# Building a Minibinder Against a Bacterial Leucine-Rich Repeat Protein

The target is a leucine-rich repeat protein from bacteria, shown here as a sequence that may be one domain of it.

Target: MEKYKVDYSETSHFKGIRIVYEYLEEGLDYARENGIPEVCVWTDGDWNKLTINFDFLKDRDFIETFHWLVPMSKKSDINGLKYFHKLKNLCWSVAGEFNLDLSIFPILEKLNIGYGPKIHGWDKLTSLKELLIGSIKQADLSFLNHAINLEYLRIIGGSFESIEGLEHCSKLTTLFLQKCNALTKLQSTICYLDKLQQLNLEGCKKVNTEEQLAGLAIKYVSII

Starting binder: MFKELIKKLRKKVSDYQLEMVIEYVYHYVPSHSDYGEEVDEIVKKYYKAPRDGKSISENLEKVIEKLYEITGNEKLIKIFEKMMKS

Computed backbone of the complex, before any changes:
Amino acid sequence: MEKYKVDYSETSHFKGIRIVYEYLEEGLDYARENGIPEVCVWTDGDWNKLTINFDFLKDRDFIETFHWLVPMSKKSDINGLKYFHKLKNLCWSVAGEFNLDLSIFPILEKLNIGYGPKIHGWDKLTSLKELLIGSIKQADLSFLNHAINLEYLRIIGGSFESIEGLEHCSKLTTLFLQKCNALTKLQSTICYLDKLQQLNLEGCKKVNTEEQLAGLAIKYVSII
Amino acid sequence: MFKELIKKLRKKVSDYQLEMVIEYVYHYVPSHSDYGEEVDEIVKKYYKAPRDGKSISENLEKVIEKLYEITGNEKLIKIFEKMMKS
């Protein structure tokens, strides 16, 4: 089994270096030496929770993309995430268990994260262009009202009843709402999204689409 | 058979967690089989092409089903079971 693999091919799922956690330091040294700022860390283990100290990121400020696919114990220390100085893209698989202040990523452009009450700093994500977020536990989307550069939003599940707050995301071109089971209100917010070109509604059972989409000129609409 | 596994995953994990399972499988399969290129083509065809009128959830289930059919890998099933417990 390869300790790490670089793949920038057109068909690659992850354009960058994919590092097996057990060889983390060696893979990160290789990435630095070869000018590879896109890093994914995963484990070939049996998905056993590991106690991780992210201080391994010290002096690794070349990293611009970080995908973390390693199961972690509650004893892990995520304070070392502060050592990211150039991070633009984060996929964070364990977000629900740890206190995470997103303001430590001032130039973040892409985020894939599960919602959690211990995640703070949403109001500082002014550079964010793409968000994939799951299981939102808020009444609306007002926590995203400072993401003024957001172009793509995908939400997978949540208890929100309206998308209020997104009217401030005037650059939004794609809105993809999947399994948002409490959602009922769309029109009062979507009508302010002048650049919206794609709307996907999947399994949003409480949305009256005839009523909520009436009079809206959206180029591509998919309702399932 | 594999459809029953998908039903179990959907009952025990959120749709978001299922997305994260795909991220893991996408690294695991190429590292343990000669099917990596075929997996990449399946993911590109069914998952990253939402304009074909099919749901992204349905496309994701097809990706998982095809990955299992190609690999037949028991370790992958055990990993899915552990992910459902976390």
């Amino acid at each position: 089994m390869e300790k790490y693999k670089v793949d920038y091919s057109e068909t690659s799922h992850f354009k960058g270096i994919r590092i097996v956690y057990e060889y983390l330091e060696e893979g990160l040294d290789y990435a630095r030496e070869n000018g590879i700022p896109e890093v994914c860390v995963w484990t070939d283990g049996d998905w056993n929770k590991l106690t991780i100290n992210f201080d391994f990121l010290k002096d690794r400020d070349f990293i611009e993309t970080f995908h973390w696919l390693v199961p972690m114990s509650k004893k892990s220390d995520i304070n070392g995430l502060k050592y990211f100085h150039k991070l633009k893209n984060l996929c964070w698989s364990v977000a629900g268990e740890f206190n995470l202040d997103l303001s430590i990523f001032p130039i973040l452009e892409k985020l894939n994260i599960g919602y959690g009450p211990k995640i703070h700093g949403w109001d500082k994500l002014t550079s964010l262009k793409e968000l994939l977020i799951g299981s939102i536990k808020q009444a609306d989307l007002s926590f995203l009202n400072h993401a003024i550069n957001l172009e793509y939003l995908r939400i997978i599940g949540g208890s929100f009843e309206s998308i209020e707050g997104l009217e401030h995301c005037s650059k939004l071109t794609t809105l993809f709402l999947q399994k948002c089971n409490a959602l009922t209100k769309l029109q009062s917010t979507i009508c302010y999204l002048d650049k919206l070109q794609q709307l996907n509604l999947e399994g949003c059972k409480k949305v009256n689409t005839e009523e909520q989409l009436a009079g809206l000129a959206i180029k591509y609409v998919s309702i399932i | 058979m594999f459809k029953e596994l998908i039903k179990k995953l959907r009952k025990k994990v959120s749709d978001y967690q299922l997305e994260m399972v795909i991220e893991y499988v996408y690294h695991y399969v190429p590292s343990h089989s000669d099917y990596g290129e075929e997996v990449d083509e399946i993911v590109k065809k069914y998952y990253k092409a939402p304009r074909d009128g099919k749901s992204i959830s349905e496309n994701l289930e097809k990706v998982i089903e095809k990955l299992y059919e190609i690999t037949g890998n028991e370790k992958l099933i055990k990993i899915f079971e552990k992910m459902m417990k976390s």

The structures and the binding outcomes below are all computed predictions, and no laboratory affinity measurement stands behind them.

## Round 1: D15T

The first mutation, D15T on helix 2 of the binder, was predicted to be deleterious, so the starting design remained the parent. In the parent, the binder's Asp15 formed a salt bridge with the target's Lys179. The variant had no reliably predicted placement, so its new contacts are unknown. Threonine carries no charge and cannot replace that salt bridge, which probably accounts for at least part of the loss.

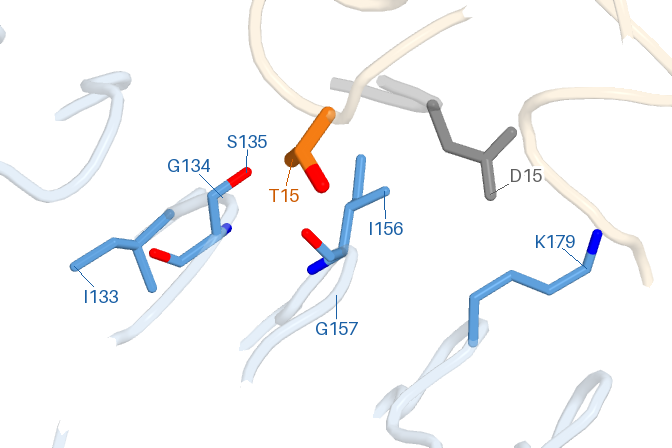
Close-up of D15T laid onto the earlier design's pose, with the old side chain in gray, the new one in orange, and target residues including Lys179 and Ile156 in blue. Throughout, dashed lines are the polar contacts of just the one model drawn; some don't hold up in repeat predictions, and the text doesn't count them.

## Round 2: R10L + S55D

R10L on helix 1 and S55D in a loop were tried together. The pair was predicted to weaken binding, and neither mutation was kept. Arg10 had sat near the target's Lys179, a like charge, while Ser55 had packed against the target's Glu202. No dependable pose came with the variant. Aspartate at 55 would bring a negative charge towards Glu202, a plausible cost, but the two mutations were never separated.

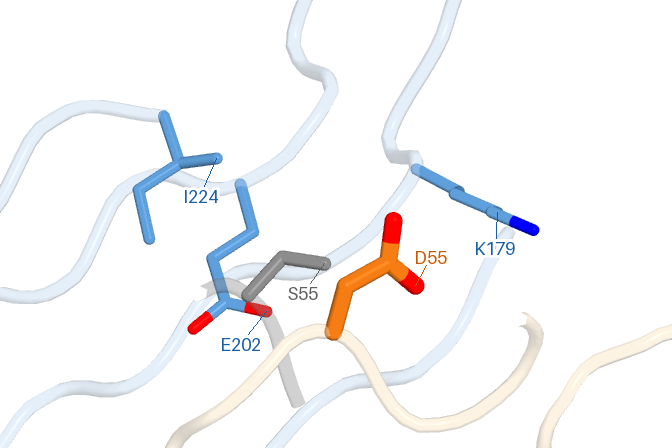
Close-up of S55D, with the target's Lys179, Glu202 and Ile224.

## Round 3: D15N + Y16K + D40E + S55T

This round combined D15N and Y16K on helix 2, D40E on helix 3 and S55T in the loop. The combination was predicted to bind more weakly than the parent, which stayed unchanged. Before the change, Tyr16 was a central contact: it packed on the target's Ile113, Gly114, Leu132 and Gly134, and hydrogen-bonded to Asn112 and to the backbone of Ile113 and Gly114. Asp15 held its salt bridge to Lys179, Ser55 packed on Glu202, and Asp40 was only marginally in contact with Thr11. The variant's interface could not be predicted with confidence. Replacing an aromatic side chain with a charged one at 16 may have hurt, though the blame cannot be assigned among four mutations.

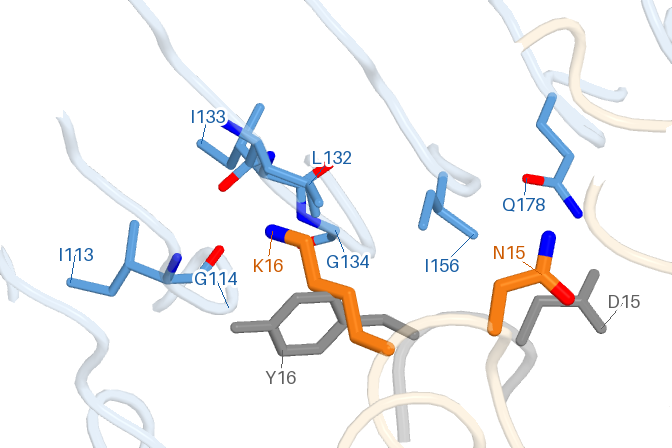
Close-up of Y16K and D15N laid onto the earlier design's pose, near the target's Ile113, Gly114, Leu132 and Gly134.

## Round 4: G53H

For G53H, a single loop mutation, the prediction was again deleterious, and Gly53 was retained. This glycine had only a slight contact with the target's Ile224. With no trustworthy pose for the histidine variant, its contacts cannot be described. Histidine is far larger than glycine, so crowding in the loop is a possible cause, but the contacts do not establish it.

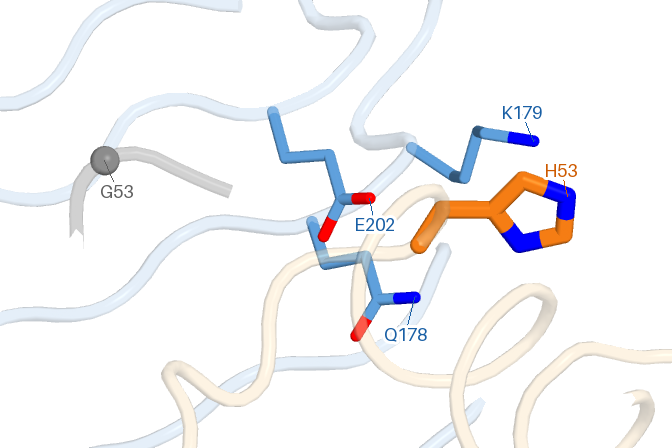
Close-up of G53H laid onto the earlier design's pose, with the target's Gln178, Lys179 and Glu202.

## Round 5: I79E

On helix 5, I79E was predicted to weaken binding, and the parent kept its isoleucine. Ile79 had packed on the target's Trp47. Where the glutamate variant would settle is uncertain. Still, a charged side chain is a poor substitute for a nonpolar one against tryptophan, and the target's Asp46 lies close by with the same negative charge, so the result is chemically reasonable.

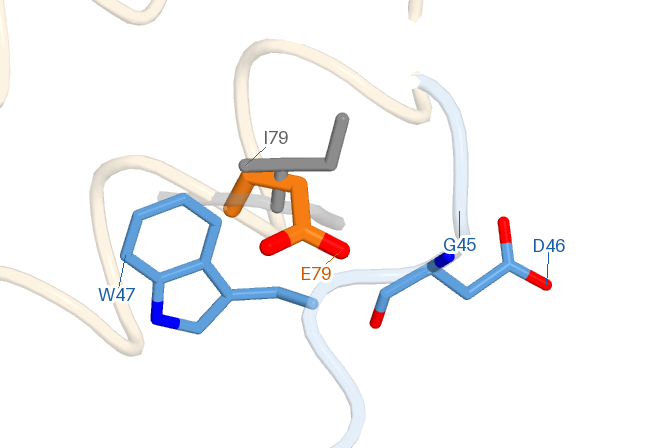
Close-up of I79E laid onto the earlier design's pose, with the target's Gly45, Asp46 and Trp47.

## Round 6: S31F

S31F, on helix 2, was predicted to be beneficial and became part of the new parent. Ser31 had packed only on the target's Trp42. Phe31 kept that contact and also packed on Met1, Glu2, Tyr4, Lys5, Arg18 and Val20. Elsewhere on the binder, Tyr26 gained hydrogen bonds to Ser12 and to the backbone of His13, and the backbone of Pro30 gained one to Lys5. The larger, nonpolar ring probably helped by covering more of this surface than serine could.

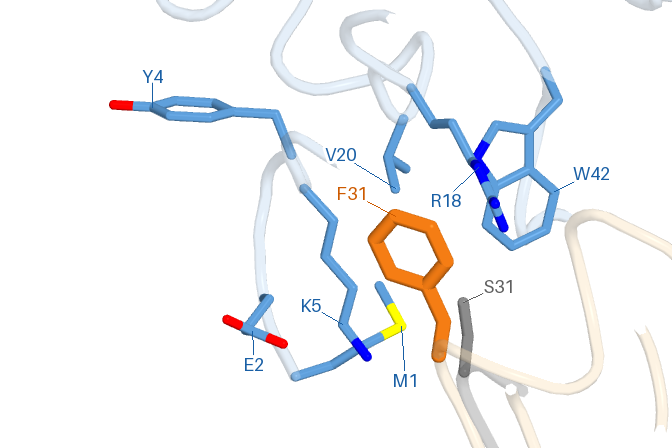
Close-up of S31F, with the target's Tyr4, Lys5, Arg18, Val20 and Trp42 among the residues drawn.

## Round 7: L18F + Y28F

Two helix 2 mutations, L18F and Y28F, were together predicted to strengthen binding by a large margin, and both were carried forward. The contacts say little about why. Residue 18 had no steady contact with the target before or after, and residue 28 packed on the target's Trp42 both as tyrosine and as phenylalanine. Met20 gained packing on Asn112, and Arg10 was no longer close to Lys179. Against that, Tyr47 lost its packing on His13, and Lys82 lost a hydrogen bond to the backbone of Asp46. Phenylalanine at 28 evidently suits the model, but its share of the gain is unknown.

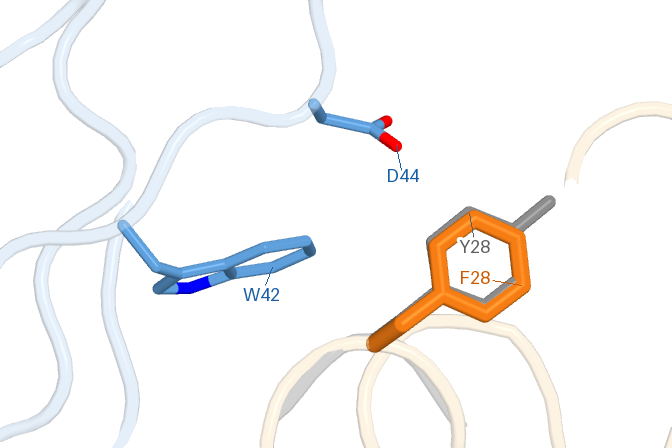
Close-up of Y28F, with the target's Trp42 and Asp44.

## Round 8: E23K + H27P

E23K and H27P, also on helix 2, were jointly predicted to be strongly deleterious, so neither entered the parent. Glu23 had hydrogen-bonded to the target's His13 and packed on His13 and Leu69. His27 had packed on Phe14, Arg18, Cys40, Trp42 and Leu69, with a hydrogen bond to Arg18. The double variant's pose was too uncertain to show what replaced these contacts. Proline generally fits poorly within a helix, which makes H27P a likely contributor, although E23K was not tested alone.

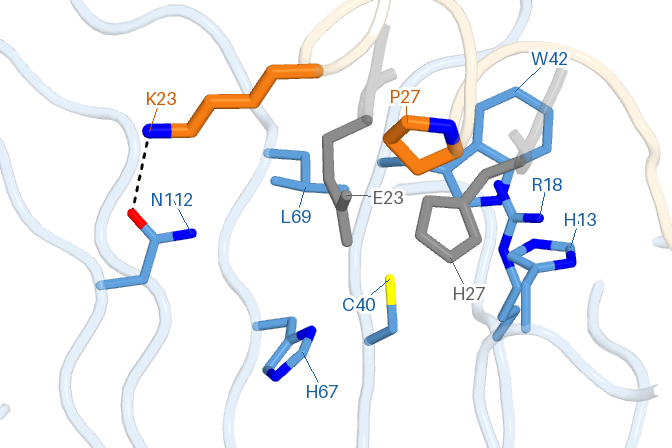
Close-up of H27P and E23K, with the target's His13, Arg18, Trp42 and Leu69 among the residues drawn.

## Round 9: P50K

P50K, in a binder loop, was predicted to bind much more weakly than the parent and was dropped. Pro50 had packed on the target's Phe176. The lysine variant lacked a confident placement, so its contacts remain unknown. One likely cost is the exchange of a nonpolar side chain for a charged one beside an aromatic residue.

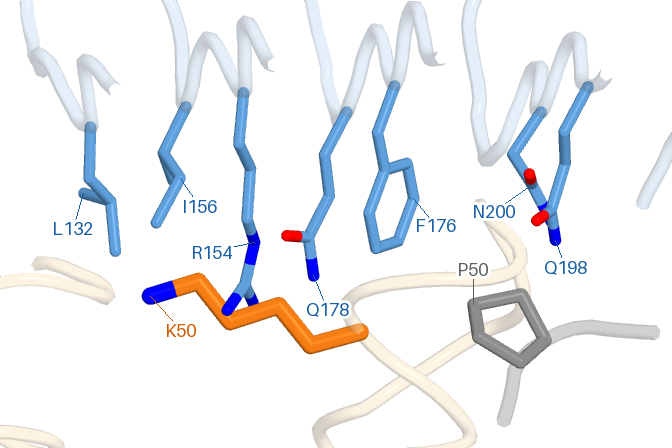
Close-up of P50K laid onto the earlier design's pose, with the target's Arg154, Ile156 and Phe176 among the residues drawn.

## Round 10: D15E + Y16D

Next came D15E with Y16D, neighbors on helix 2. The prediction was strongly deleterious, and the parent kept Asp15 and Tyr16. Asp15 was now packing on the target's Lys179. Tyr16 packed on Ser93, Ile113, Gly114, Leu132, Gly134 and Ile156, and hydrogen-bonded to Asn112 and to the backbone of Ile113 and Gly114. The variant's pose could not be relied on. Since D15E preserves the negative charge, losing the aromatic ring at 16 is the more obvious suspect, but the pair leaves this unproven.

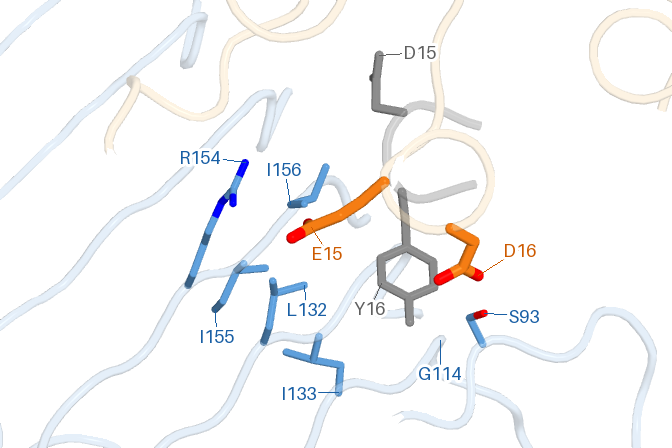
Close-up of Y16D and D15E laid onto the earlier design's pose, with the target's Ser93, Gly114, Leu132 and Ile156 among the residues drawn.

## Round 11: F31M

Position 31 was revisited with F31M, which was predicted to weaken binding, and Phe31 stayed in the parent. Methionine still packed on the target's Glu2, Tyr4, Lys5, Arg18 and Trp42, but lost Val20. Asp15 regained its salt bridge with Lys179 and His32 packed on Met1, while Arg10 returned to the neighborhood of Lys179. Methionine is nonpolar but not aromatic, so the ring itself may matter here.

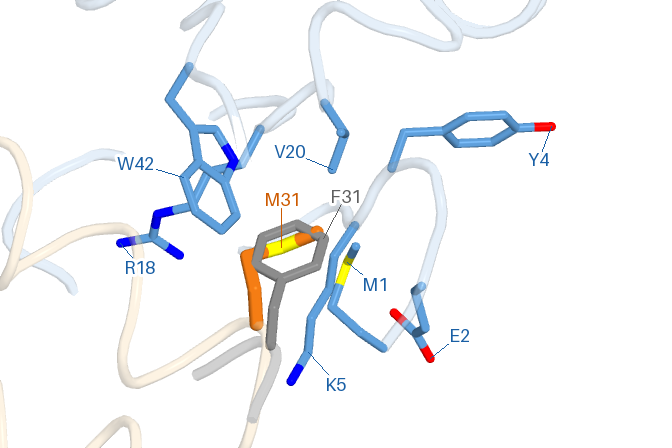
Close-up of F31M, with the target's Tyr4, Lys5, Arg18, Val20 and Trp42 among the residues drawn.

## Round 12: Y16W

Y16W was predicted to bind more tightly than the parent, and Trp16 was carried forward. The new side chain packed on the target's Trp92 as well as Ser93, Ile113, Gly114, Gly134 and Ile156, and kept the hydrogen bond to Asn112. It gave up packing on Leu132 and the hydrogen bonds to the backbone of Ile113 and Gly114. Tyr26 gained hydrogen bonds to Arg18 and to the backbone of Phe14. Tryptophan's larger aromatic surface is a reasonable explanation for the gain.

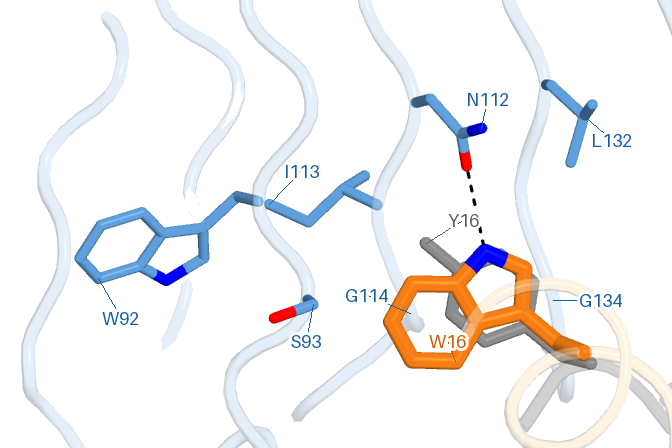
Close-up of Y16W, with the target's Trp92, Ser93, Asn112 and Ile113 among the residues drawn.

## Round 13: D15S + K48R

D15S on helix 2 and K48R in a loop were predicted to be strongly deleterious as a pair, so the parent was unchanged. Asp15 had packed on and formed a salt bridge with the target's Lys179; Ser15 had only faint contact with Lys179 and Ile156. Lys48 had grazed His13, and Arg48 had no steady target contact. Tyr26 also lost hydrogen bonds to Ser12 and to the backbone of Phe14, and Val43 lost its packing on His13. Loss of the negative charge at 15 probably contributed.

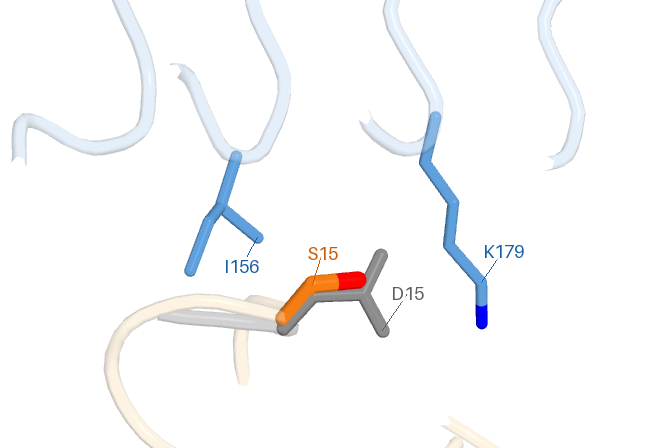
Close-up of D15S, with the target's Ile156 and Lys179.

## Round 14: Y24F + P30A + V43L + S55P

Four mutations were made at once: Y24F and P30A on helix 2, V43L on helix 3 and S55P in the loop. Together they were predicted to be beneficial, and all four joined the parent. Phe24 kept Tyr24's packing on the target's Trp42, Thr43 and Trp47 but lost the hydrogen bond to the backbone of Thr43. Ala30 lost Pro30's backbone hydrogen bond to Lys5, while Phe31's backbone gained one. Residue 43 packed on His13 before and after. Residue 55 moved from packing on Glu202 and Ile224 to packing on Arg154. The contacts do not show which mutation brought the gain.

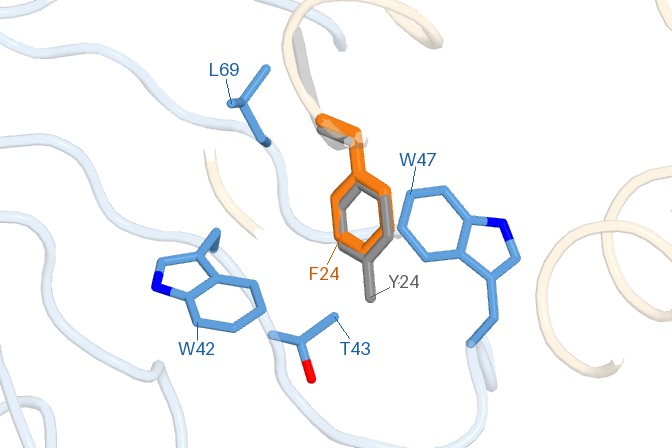
Close-up of Y24F, with the target's Trp42, Thr43, Trp47 and Leu69.

## Round 15: D52E + I56S + S57A + E65L

D52E and I56S in the loop, with S57A and E65L on helix 4, were predicted to weaken binding, and none was kept. Direct changes were small: residue 52 lost marginal contacts with the target, residue 56 stayed at the edge of Glu202, residue 57 kept its backbone hydrogen bond to Glu202, and residue 65 had no steady contact either way. Phe31 lost packing on Arg18, Tyr47 on His13 and Lys54 on Phe176, whereas Asp40 gained contacts with Ser12. No single cause stands out.

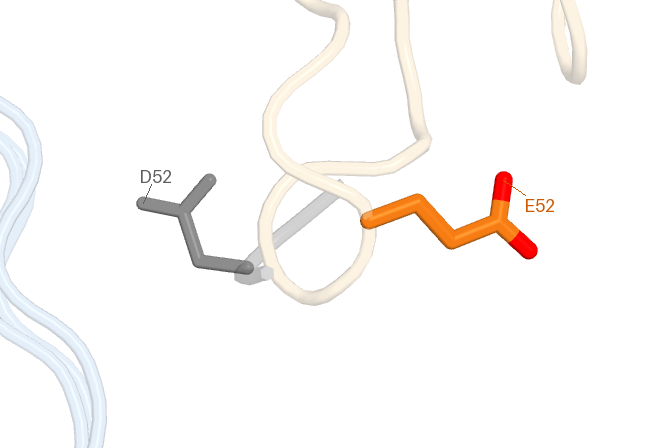
Close-up of D52E with the old binder laid onto the new pose; no target residue lies close enough to be drawn.

## Round 16: I56A + K82Q

I56A in the loop and K82Q on helix 5 were predicted to be deleterious together, leaving the parent as it was. Ala56 gained a backbone hydrogen bond to the target's Glu202. Lys82 had packed on Trp47 and hydrogen-bonded to Asn48; Gln82 packed on Asp46 and Trp47 and hydrogen-bonded to the backbone of Trp47. Phe31, Lys54 and Pro55 lost packing on Lys3, Phe176 and Arg154 respectively, although Asp15 regained its salt bridge with Lys179. Losing lysine's positive charge near acidic Asp46 may have cost something, but I56A confounds the reading.

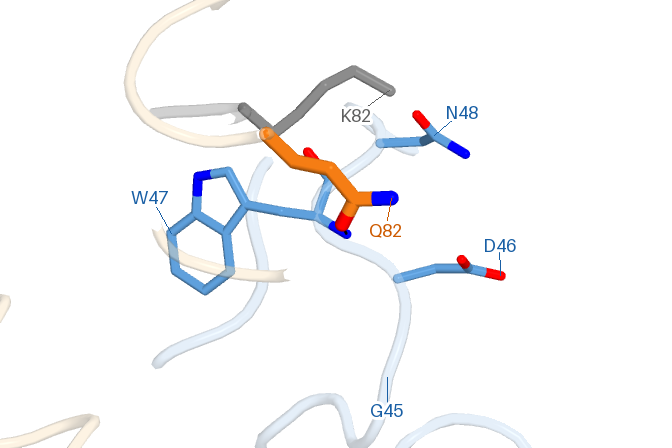
Close-up of K82Q, with the target's Gly45, Asp46, Trp47 and Asn48.

## Round 17: P50V

P50V was predicted to bind more weakly than the parent, so Pro50 was retained. Proline had only light contact with the target's Asn200 and Ser222, whereas Val50 packed on Arg154 and Phe176. Ile56 also gained packing on Phe176 and a backbone hydrogen bond to Glu202. Nearby, however, Arg51 lost packing on Tyr220, Lys54 on Phe176 and Pro55 on Arg154. Those losses may have outweighed the gains; valine's nonpolar character alone was not enough.

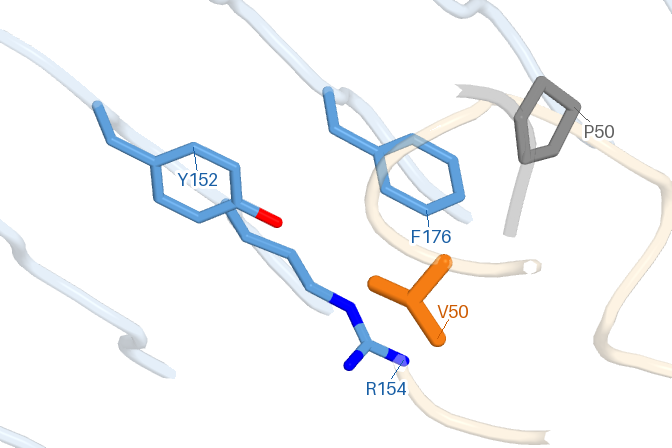
Close-up of P50V with the old binder laid onto the new pose, near the target's Tyr152, Arg154 and Phe176.

## The final design

The best design overall was the parent from Round 14, predicted to bind far more tightly than the starting binder. It carries Y16W, L18F, Y24F, Y28F, P30A, S31F, V43L and S55P.

Final binder: MFKELIKKLRKKVSDWQFEMVIEFVYHFVAFHSDYGEEVDEILKKYYKAPRDGKPISENLEKVIEKLYEITGNEKLIKIFEKMMKS

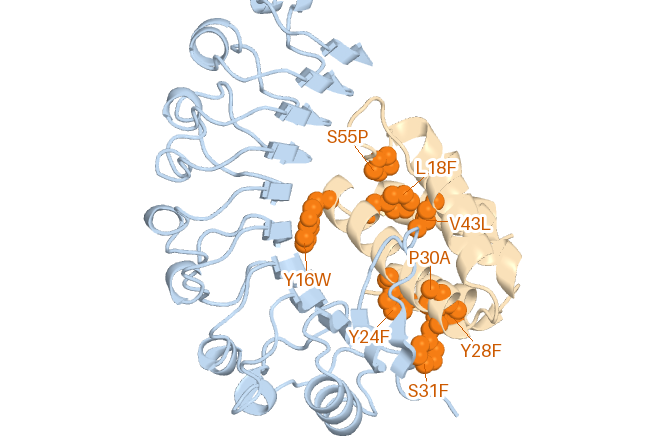
The whole final complex, with the target in pale blue, the binder in pale orange, and the side chains that differ from the start as orange spheres.

## What this target wants from a binder

The predictions favor a helix 2 rich in aromatic side chains. Position 16 has the clearest case: tryptophan improved on tyrosine when tested alone, and both combinations that put a charged residue there fared worse. Position 31 favors phenylalanine over both serine and methionine, facing the target's Trp42, Tyr4 and Lys5. Phenylalanine also works at 24 and 28 near Trp42, though those changes arrived in company and their individual value is unknown.

Charge matters at the edges. The predictions favor aspartate at 15, near the target's Lys179: threonine alone was worse, and asparagine, serine and glutamate were worse in combinations. On helix 5, Ile79 should stay nonpolar against Trp47, and Lys82 seems worth keeping near Asp46 and Asn48, with less certainty. Glu19, paired with Arg154, and Lys75, paired with Asp44, look useful in the final model but were never varied.

In the loop, proline at 50 is favored over lysine and valine, and glycine at 53 over histidine. At 55, proline appeared in a favorable combination, while aspartate and threonine appeared in unfavorable ones. The main things to avoid are charge at positions 16 and 79, loss of the negative charge at 15, and proline at 27, the last tested only alongside E23K. New contacts alone are not a reliable guide: P50V gained several and was still predicted to bind more weakly.